Fitting a nanobody to an Acinetobacter NlpC/P60 protein

A protein surface that mixes greasy side chains with charged ones poses a problem for any binder. Covering the nonpolar groups is favorable, but each polar group covered along with them loses its water and needs a new hydrogen-bonding partner. The site here, formed mostly of strands and loops on an NlpC/P60 domain-containing protein from Acinetobacter, was such a surface.

The target sequence, which may be one domain of the protein: MIEQLLNRERRADYDCQDFVNEAWELITGEDLAQRLLDHQNHRKLLERLDEPVSPCLVYFSSARYENHVGLFYSGKVLHLANAAQYVPLDLIFGFDQCEFYR

The starting binder, a nanobody (VHH) of 121 residues: QVQLQESGGGLVQAGGSLRLSCAASGTTSSIYAMGWYRQAPGKEREFVAAIFSSGSTYYADSVKGRFTISRDNAKNTVYLQMNSLKPEDTAVYYCAVRLGTRDIRKRDSYWGQGTQVTVSS

The two are predicted to dock like this:
Amino acid sequence: MIEQLLNRERRADYDCQDFVNEAWELITGEDLAQRLLDHQNHRKLLERLDEPVSPCLVYFSSARYENHVGLFYSGKVLHLANAAQYVPLDLIFGFDQCEFYR
Amino acid sequence: QVQLQESGGGLVQAGGSLRLSCAASGTTSSIYAMGWYRQAPGKEREFVAAIFSSGSTYYADSVKGRFTISRDNAKNTVYLQMNSLKPEDTAVYYCAVRLGTRDIRKRDSYWGQGTQVTVSS
Repeated sequence: MIEQLLNRERRADYDCQDFVNEAWELITGEDLAQRLLDHQNHRKLLERLDEPVSPCLVYFSSARYENHVGLFYSGKVLHLANAAQYVPLDLIFGFDQCEFYR
Repeated sequence: QVQLQESGGGLVQAGGSLRLSCAASGTTSSIYAMGWYRQAPGKEREFVAAIFSSGSTYYADSVKGRFTISRDNAKNTVYLQMNSLKPEDTAVYYCAVRLGTRDIRKRDSYWGQGTQVTVSS
């Protein structure tokens, strides 16, 4: 299922959020871009989680670096660096914290 | 407080090998994980390989079979043996460590200053 995502590469018009939107729809059938718009407009808020569940959004933040988003799925995180990677959450370095949402 | 000193970068022809080292100092805390990221000009920093204090390892798909990560816990040093190097491996390689924590939302991560690896065709 997710193997078709692993050839994605970052472009000027395709970033980490675009990748997560595509991956979310592939895995869940839900339009994440619309879901995020509904959240922003207070129509259906995302649920903050204390622990990750499969699937959920993972937001990475840093005081020094640009924020990043990934998708937790089956014990690992799908995210777009220069290209798609699927790595354990514990091995994603370089951020001060992460938060989980569904 | 954590200080990371990388070494071993350089210029090498395609098909060649390099071994990177990174020594961690300045902490009394256990180092839970050590690893390597890389960044080519105009691109995002990306994961290469990591090793847990237990010895368990993980690799990005692009380097599996070519790179080997190891650590010497007595010296708080991580190594990256890079074989069969390709021009696409050209990047600044950053050492990274993560200290132990009970809260999975906290990332207590530290970076080195980077070492340049250049692979010519």

Residues are numbered sequentially along each chain, not by an antibody scheme. All structures and outcomes were computed, and none was confirmed by experiment. In each round a script made one or two replacements in the best binder so far, called the parent. The first parent had no reliably predicted position on the target.

Round 1 made S109P in CDR3, and the variant was expected to bind about as well as the parent. Proline stiffens a loop and removes a backbone hydrogen-bond donor, but neither design docked convincingly, so there were no contacts to compare. The parent was kept.

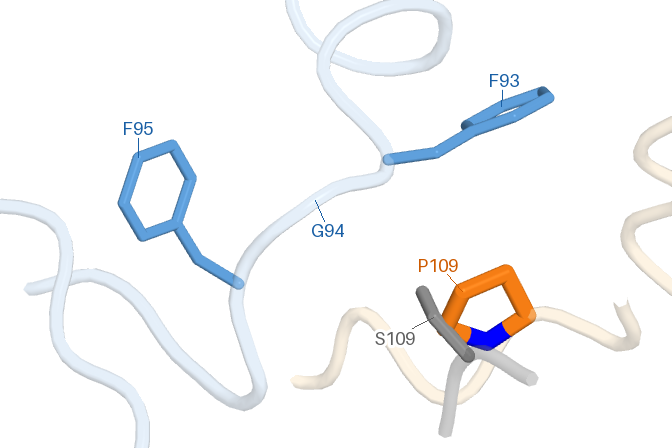
S109P near the target's Phe93, Gly94 and Phe95, with the old side chain gray, the new one orange and target residues blue. These views use one predicted model apiece and draw its polar contacts as dashes; the text goes by what most predictions agree on, which may be fewer bonds.

In round 2, A33F/R107F left the expected binding essentially unchanged. Adding aromatic rings to CDR1 and CDR3 did not settle the nanobody onto the target, so the comparison said little about either position, and the starting design remained the parent.

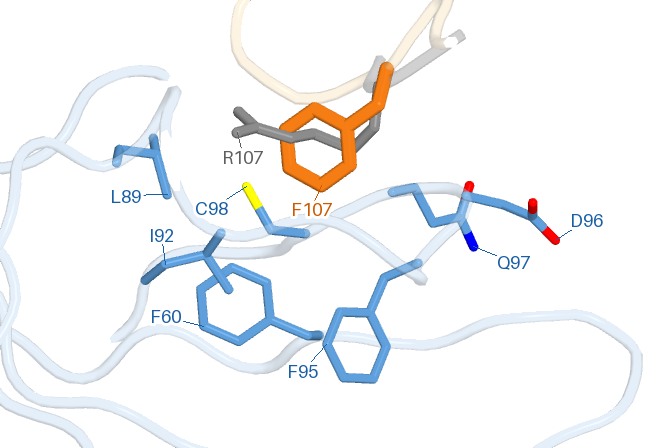
R107F with the target's Phe60, Leu89, Ile92 and Phe95 through Cys98.

Round 3 brought K106V/S109E, both in CDR3, and was expected to yield a stronger binder. A well-defined complex now appeared. The binder's Glu109 lay against the target's Phe93 and hydrogen-bonded to the backbone of Gly94, while its Val106 only grazed the target's Asp96. Glutamate reaches farther than serine and can offer both methylene groups to a ring and a carboxylate to a backbone NH. That might explain the gain, although losing the lysine could also have mattered. This variant became the parent.

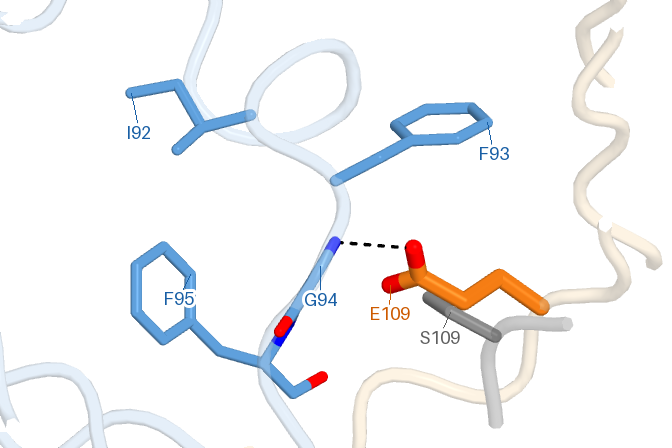
S109E beside the target's Ile92, Phe93, Gly94 and Phe95.

F52W/D108P, in round 4, was expected to be a much weaker binder. The parent's Phe52, in CDR2, had rested on the target's Pro88, Asp90 and Leu91, whereas its Asp108 had no consistent contact. The variant could not be placed reliably. Either the larger ring or a proline constraint on CDR3 could have been responsible, and the pair was dropped.

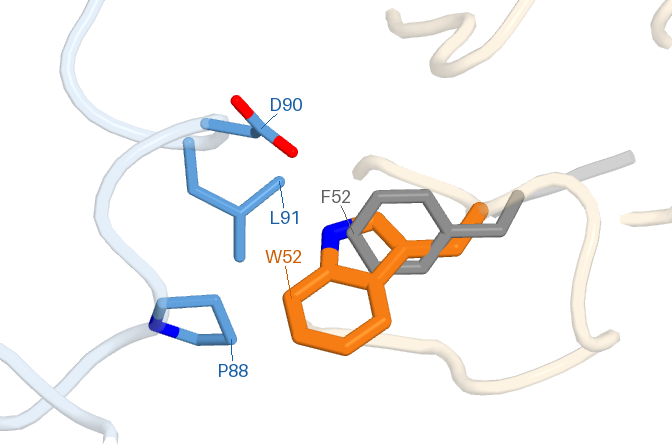
F52W at the target's Pro88, Asp90 and Leu91.

With A50W in round 5, the expected binding fell sharply. The binder's Ala50, in CDR2, had touched the target's Leu91 with its lone methyl group. Tryptophan there left no dependable complex, probably because the space was too tight for an indole. Alanine stayed.

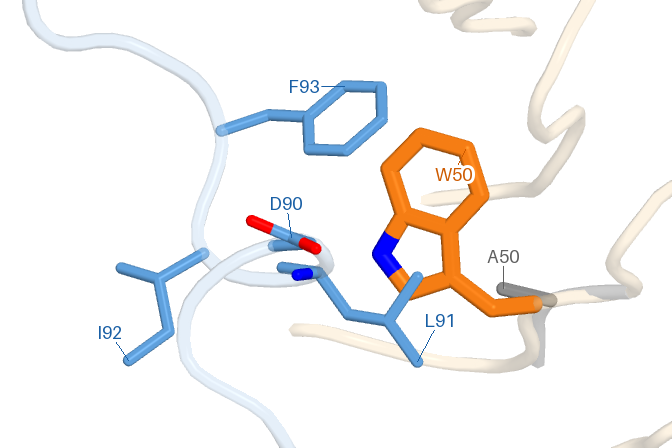
A50W superimposed on the parent's pose, with the target's Asp90 through Phe93.

Round 6 tested R105T in CDR3, for which the expectation was a weaker binder. The parent's Arg105 had formed a salt bridge with the target's Asp50, made a backbone-to-backbone hydrogen bond with Cys98 and leaned on Phe100, though it also sat near the like charge of the target's Arg48. With threonine the docking became uncertain. Relief from repulsion apparently did not make up for the lost reach and charge, and arginine was retained.

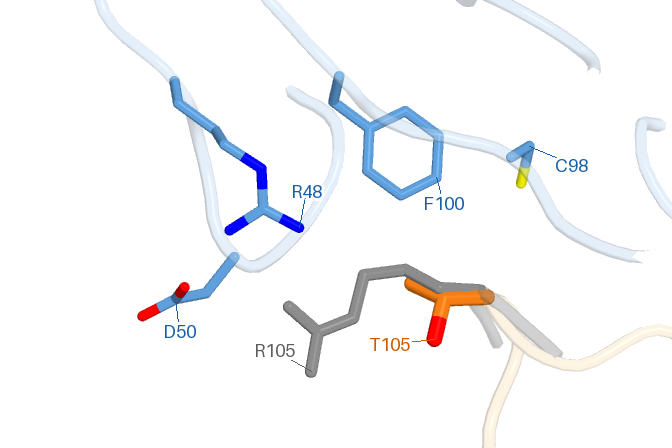
R105T among the target's Arg48, Asp50, Cys98 and Phe100.

Round 7 combined F52W/Y58F in CDR2, and the result was expected to be a much stronger binder. The binder's Trp52 kept the old packing on the target's Pro88, Asp90 and Leu91 and added a hydrogen bond to Asp90, something an indole NH can do and a phenyl ring cannot. At binder position 58, tyrosine had touched the target's Pro88 and Leu91, while phenylalanine also reached Lys76, Tyr86 and Val87. Shedding the hydroxyl may have let the ring sit closer.

Contacts shifted elsewhere too. The framework's Glu44 met the target's Ala81 and Asn82, and the binder's Arg107 left the target's Phe60. The binder's Arg105 traded its salt bridge and its bond to the target's Cys98 for a hydrogen bond to the backbone of Asp50. Neither replacement could be credited alone, but the result pointed to Pro108 as the likelier problem in round 4. Both were carried forward in the new parent.

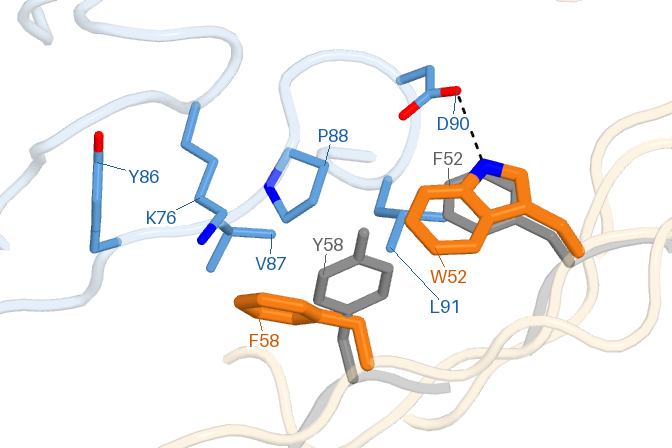
F52W/Y58F with the target's Lys76, Tyr86, Val87, Pro88, Asp90 and Leu91.

F58L/R107M followed in round 8 and was expected to be a far weaker binder, with no trustworthy pose. Leucine lacked the broad, flat face of the binder's Phe58. In CDR3, Arg107 had hydrogen-bonded to the backbone of the target's Ile92 and lain against Asp96, and methionine's side chain could not donate that bond. Either loss might have sufficed, and the parent stood.

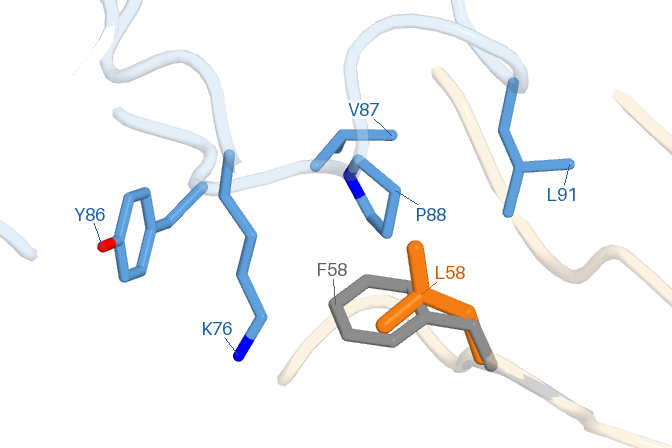
F58L overlaid on the parent's pose, with the target's Lys76, Tyr86, Val87, Pro88 and Leu91.

Round 9 made Y32R in CDR1, and a much weaker binder was expected. The parent's Tyr32 had both packed against and hydrogen-bonded to the target's Asp90. Arginine might seem a natural partner for that carboxylate, yet the complex was no longer well defined. Charge complementarity alone was evidently not enough, and tyrosine stayed.

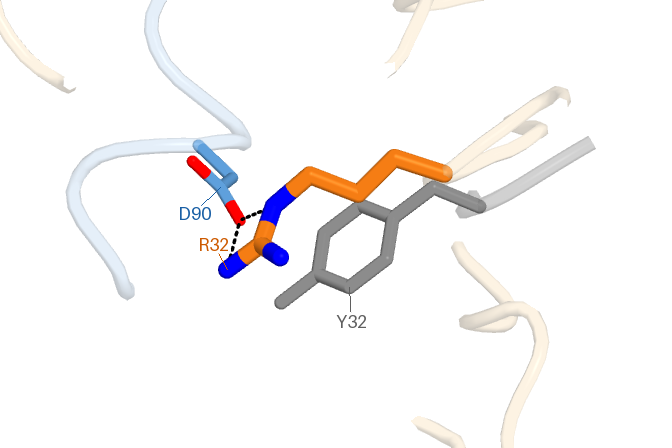
Y32R next to the target's Asp90.

A96K, the CDR3 replacement of round 10, was also expected to weaken binding greatly. The binder's Ala96 had sat against the target's Phe93, and with lysine no convincing arrangement was found. A long, charged side chain probably fitted poorly in this nonpolar spot, so the variant was discarded.

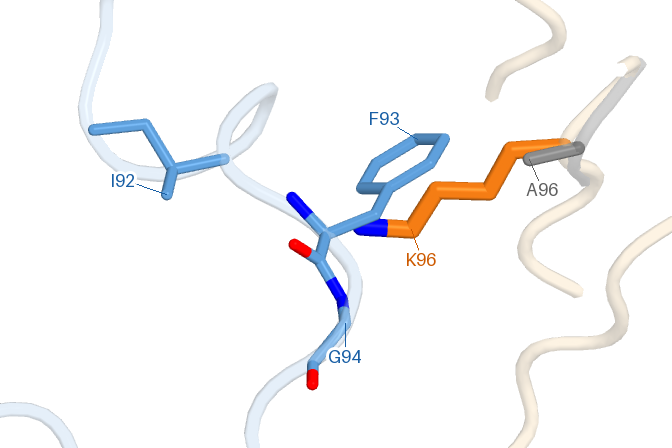
A96K superimposed on the parent's pose, near the target's Ile92, Phe93 and Gly94.

In round 11, Y32W/I104Q gave what was expected to be a considerably weaker binder. The parent's Ile104, in CDR3, had nestled against the target's Leu89, Asp90, Cys98 and Phe100, a mostly hydrophobic group that seemed ill suited to glutamine's amide. Tryptophan also removed the hydroxyl that the binder's Tyr32 could offer the target's Asp90. The pose became unreliable, the two effects could not be separated, and neither replacement was kept.

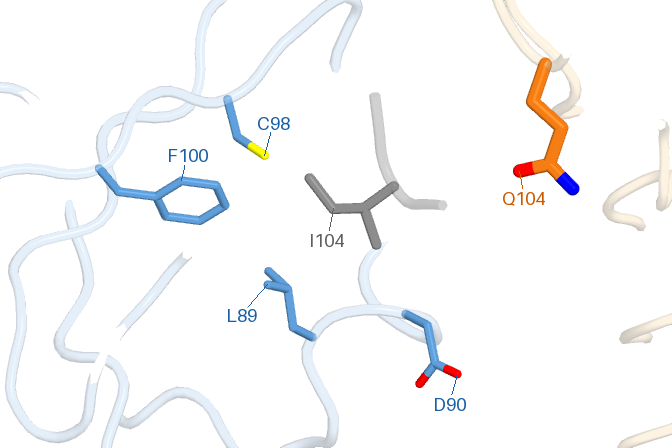
I104Q laid over the parent's pose, with the target's Leu89, Asp90, Cys98 and Phe100.

Round 12 tried A96V, which was expected to be a stronger binder. Like alanine, valine packed on the target's Phe93, and its two additional carbons presumably filled the space better without bringing in a charge as lysine had. The binder's Arg45 gained contact with the target's Tyr65 and its Arg107 with Phe95, while its Glu44 stopped packing on Asn82. This variant took over as the parent.

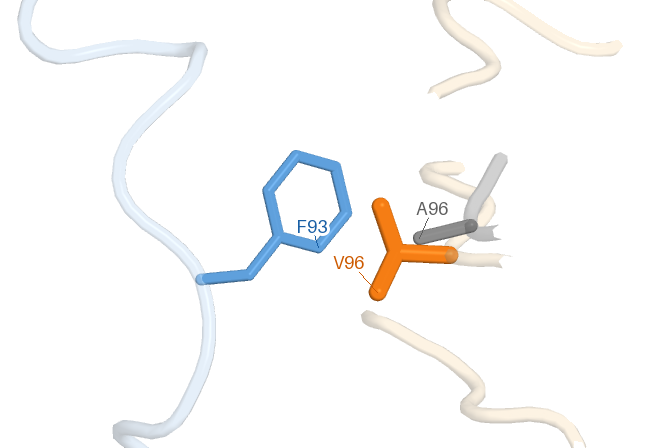
A96V against the target's Phe93.

For A50I/R105E in round 13, the expectation was a far weaker binder, and no stable placement emerged. Isoleucine added bulk where the binder's Ala50 met the target's Leu91. Glutamate reversed the charge of the binder's Arg105, which by then only packed on the target's Phe100. Both positions had already resisted other replacements, so either could have caused the loss. The parent was unchanged.

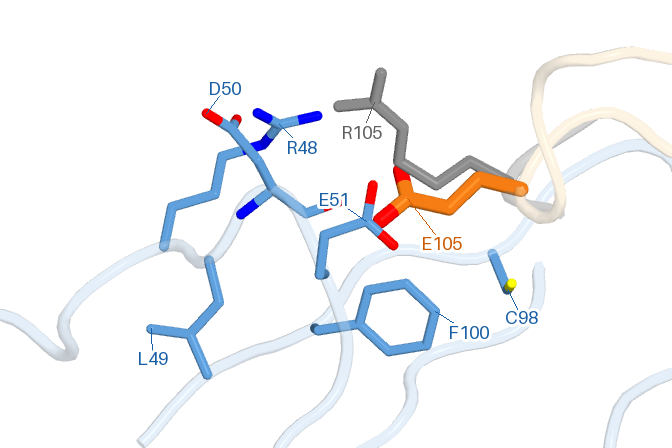
R105E overlaid on the parent's pose, with the target's Arg48, Asp50, Glu51, Cys98 and Phe100.

Round 14 introduced F58W/V97I and was expected to produce a much weaker binder. This variant did keep a defined pose. The binder's Trp58 still touched the target's Lys76, Pro88 and Leu91 but lost Val87, and its Glu44 lost the target's Ala81. In CDR3, Ile97 merely brushed the target's Phe93, as valine had. The larger ring may have fitted less well, but these modest shifts did not fully explain so large a drop. The pair was set aside.

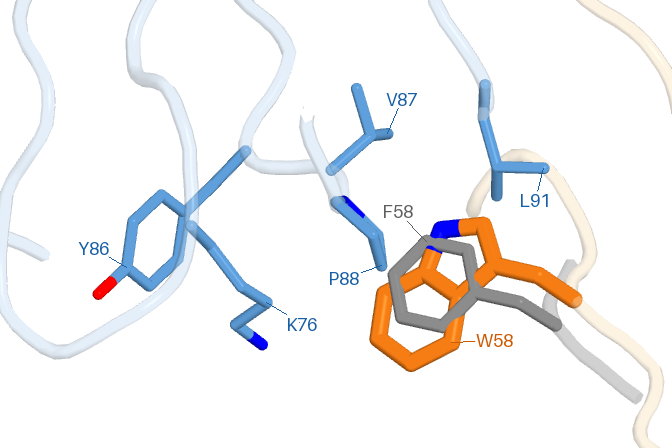
F58W with the target's Lys76, Tyr86, Val87, Pro88 and Leu91.

Y32K/W52Y, in round 15, was expected to be neither a stronger nor a weaker binder. The binder's Lys32 formed a salt bridge with the target's Asp90 in place of tyrosine's hydrogen bond and packing. Its Tyr52 touched only the target's Leu91, giving up Pro88 and Asp90. The binder's Glu44 also lost the target's Arg10 and Ala81, and its Phe58 lost Lys76. The salt bridge may have offset these losses. Since arginine at position 32 had fared poorly, side-chain shape or the neighbor at 52 seemed to matter as well as charge. The parent was retained.

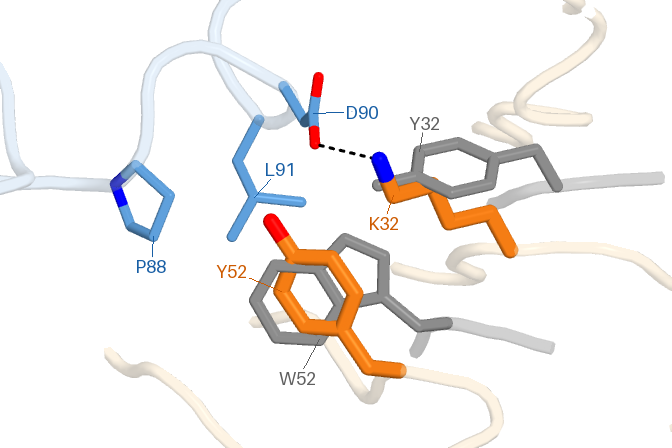
Y32K/W52Y around the target's Pro88, Asp90 and Leu91.

Round 16 made R107S, and the variant was expected to bind far more weakly. In this parent, Arg107 hydrogen-bonded to the backbone of the target's Leu89 and Ile92 and lay along Phe95, Asp96, Gln97 and Cys98. Serine was probably too short to do either job, and the complex lost definition. Arginine stayed.

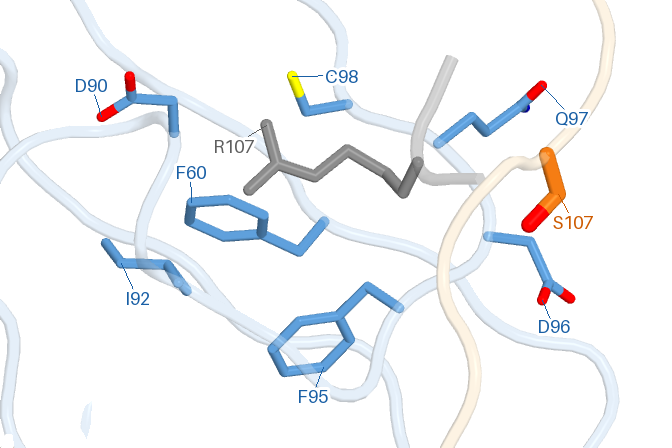
R107S superimposed on the parent's pose, with the target's Phe60, Ile92 and Phe95 through Cys98.

With R107Y in round 17, a much weaker binder was again expected. Tyrosine offered bulk, but no reliable pose resulted. A rigid ring with one hydroxyl presumably could not mimic a guanidinium group donating to two backbone carbonyls of the target, and it was not adopted.

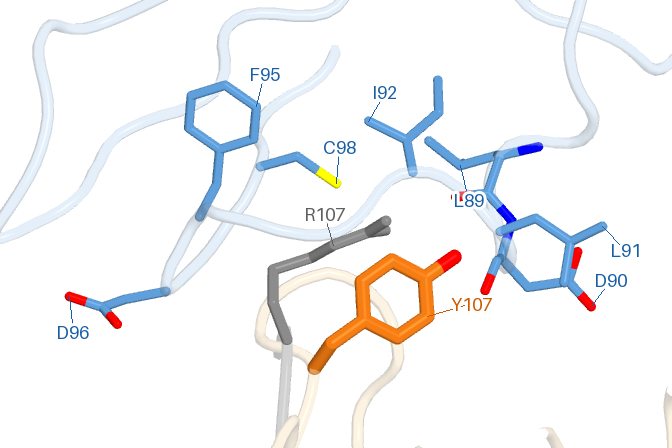
R107Y laid over the parent's pose, near the target's Leu89, Ile92, Phe95, Asp96 and Cys98.

Round 18 paired Y32Q/R107Q, and the expected binding dropped steeply, leaving the docking uncertain. Glutamine can form hydrogen bonds, but it lacked the ring that the binder's Tyr32 set against the target's Asp90, and the length and charge of the binder's Arg107. The preceding single replacements suggested that losing the arginine could have been enough. The parent stood.

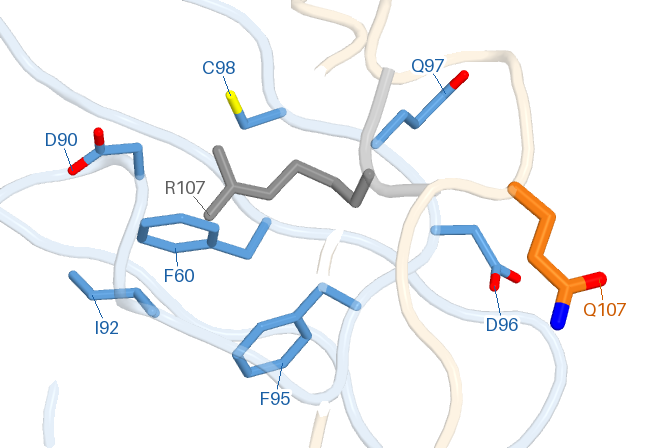
R107Q overlaid on the parent's pose, with the target's Phe60, Ile92 and Phe95 through Cys98.

In round 19, A50P/F58I was expected to be a far weaker binder and had no dependable pose. Proline may have distorted the backbone where the binder's Ala50 met the target's Leu91, while isoleucine removed the ring that had spanned the target's Lys76, Val87, Pro88 and Leu91. Their separate costs were unknown, and both were rejected.

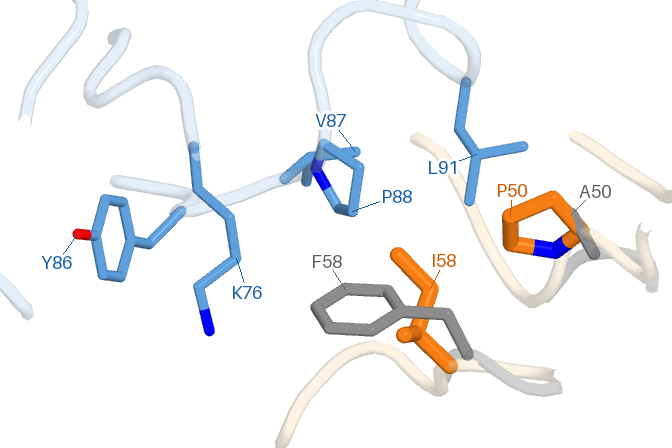
A50P/F58I superimposed on the parent's pose, with the target's Lys76, Tyr86, Val87, Pro88 and Leu91.

The best design overall was the one from round 12, carrying F52W/Y58F/A96V/K106V/S109E. Its interface was predicted with confidence, and it was expected to be a much stronger binder than the starting nanobody.

Its sequence: QVQLQESGGGLVQAGGSLRLSCAASGTTSSIYAMGWYRQAPGKEREFVAAIWSSGSTFYADSVKGRFTISRDNAKNTVYLQMNSLKPEDTAVYYCVVRLGTRDIRVRDEYWGQGTQVTVSS

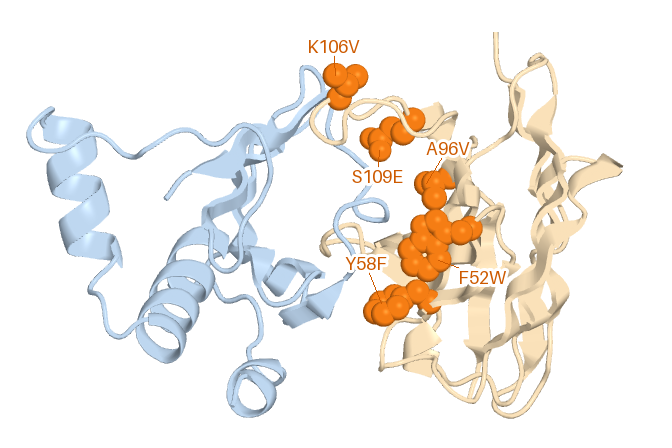
The whole final complex, with the target pale blue, the binder pale orange and the side chains that differ from the start shown as orange spheres.

The predictions favored a binder that covered the target's stretch from Val87 to Phe100 while satisfying its exposed backbone. Around the target's Pro88 and Leu91, they favored Trp52 and Phe58 on the binder, with a small Ala50 alongside. The target's Asp90 took hydrogen bonds from the binder's Trp52 and Tyr32, although a Lys32 and Tyr52 pairing did about as well. The target's Phe93 was surrounded by the binder's Val96, Arg98 and Glu109 and the framework's Tyr37 and Trp111, with a compact nonpolar residue preferred at 96. In CDR3, the predictions favored a long, positive Arg107 for the target's backbone at Leu89 and Ile92, and kept Ile104 and Arg105 against the target's Phe100. Framework residues 43 to 47, never varied, extended the interface to the target's Tyr65, Asn82 and Gln85.

On the binder, the predictions argued against bulk at 50, lysine at 96, arginine at 32, and giving up the arginine at 105 or 107. Less certainly, because these came only in pairs, they also disfavored proline at 50 or 108, a polar residue at 104, and exchanging Phe58 for an aliphatic side chain or a larger ring.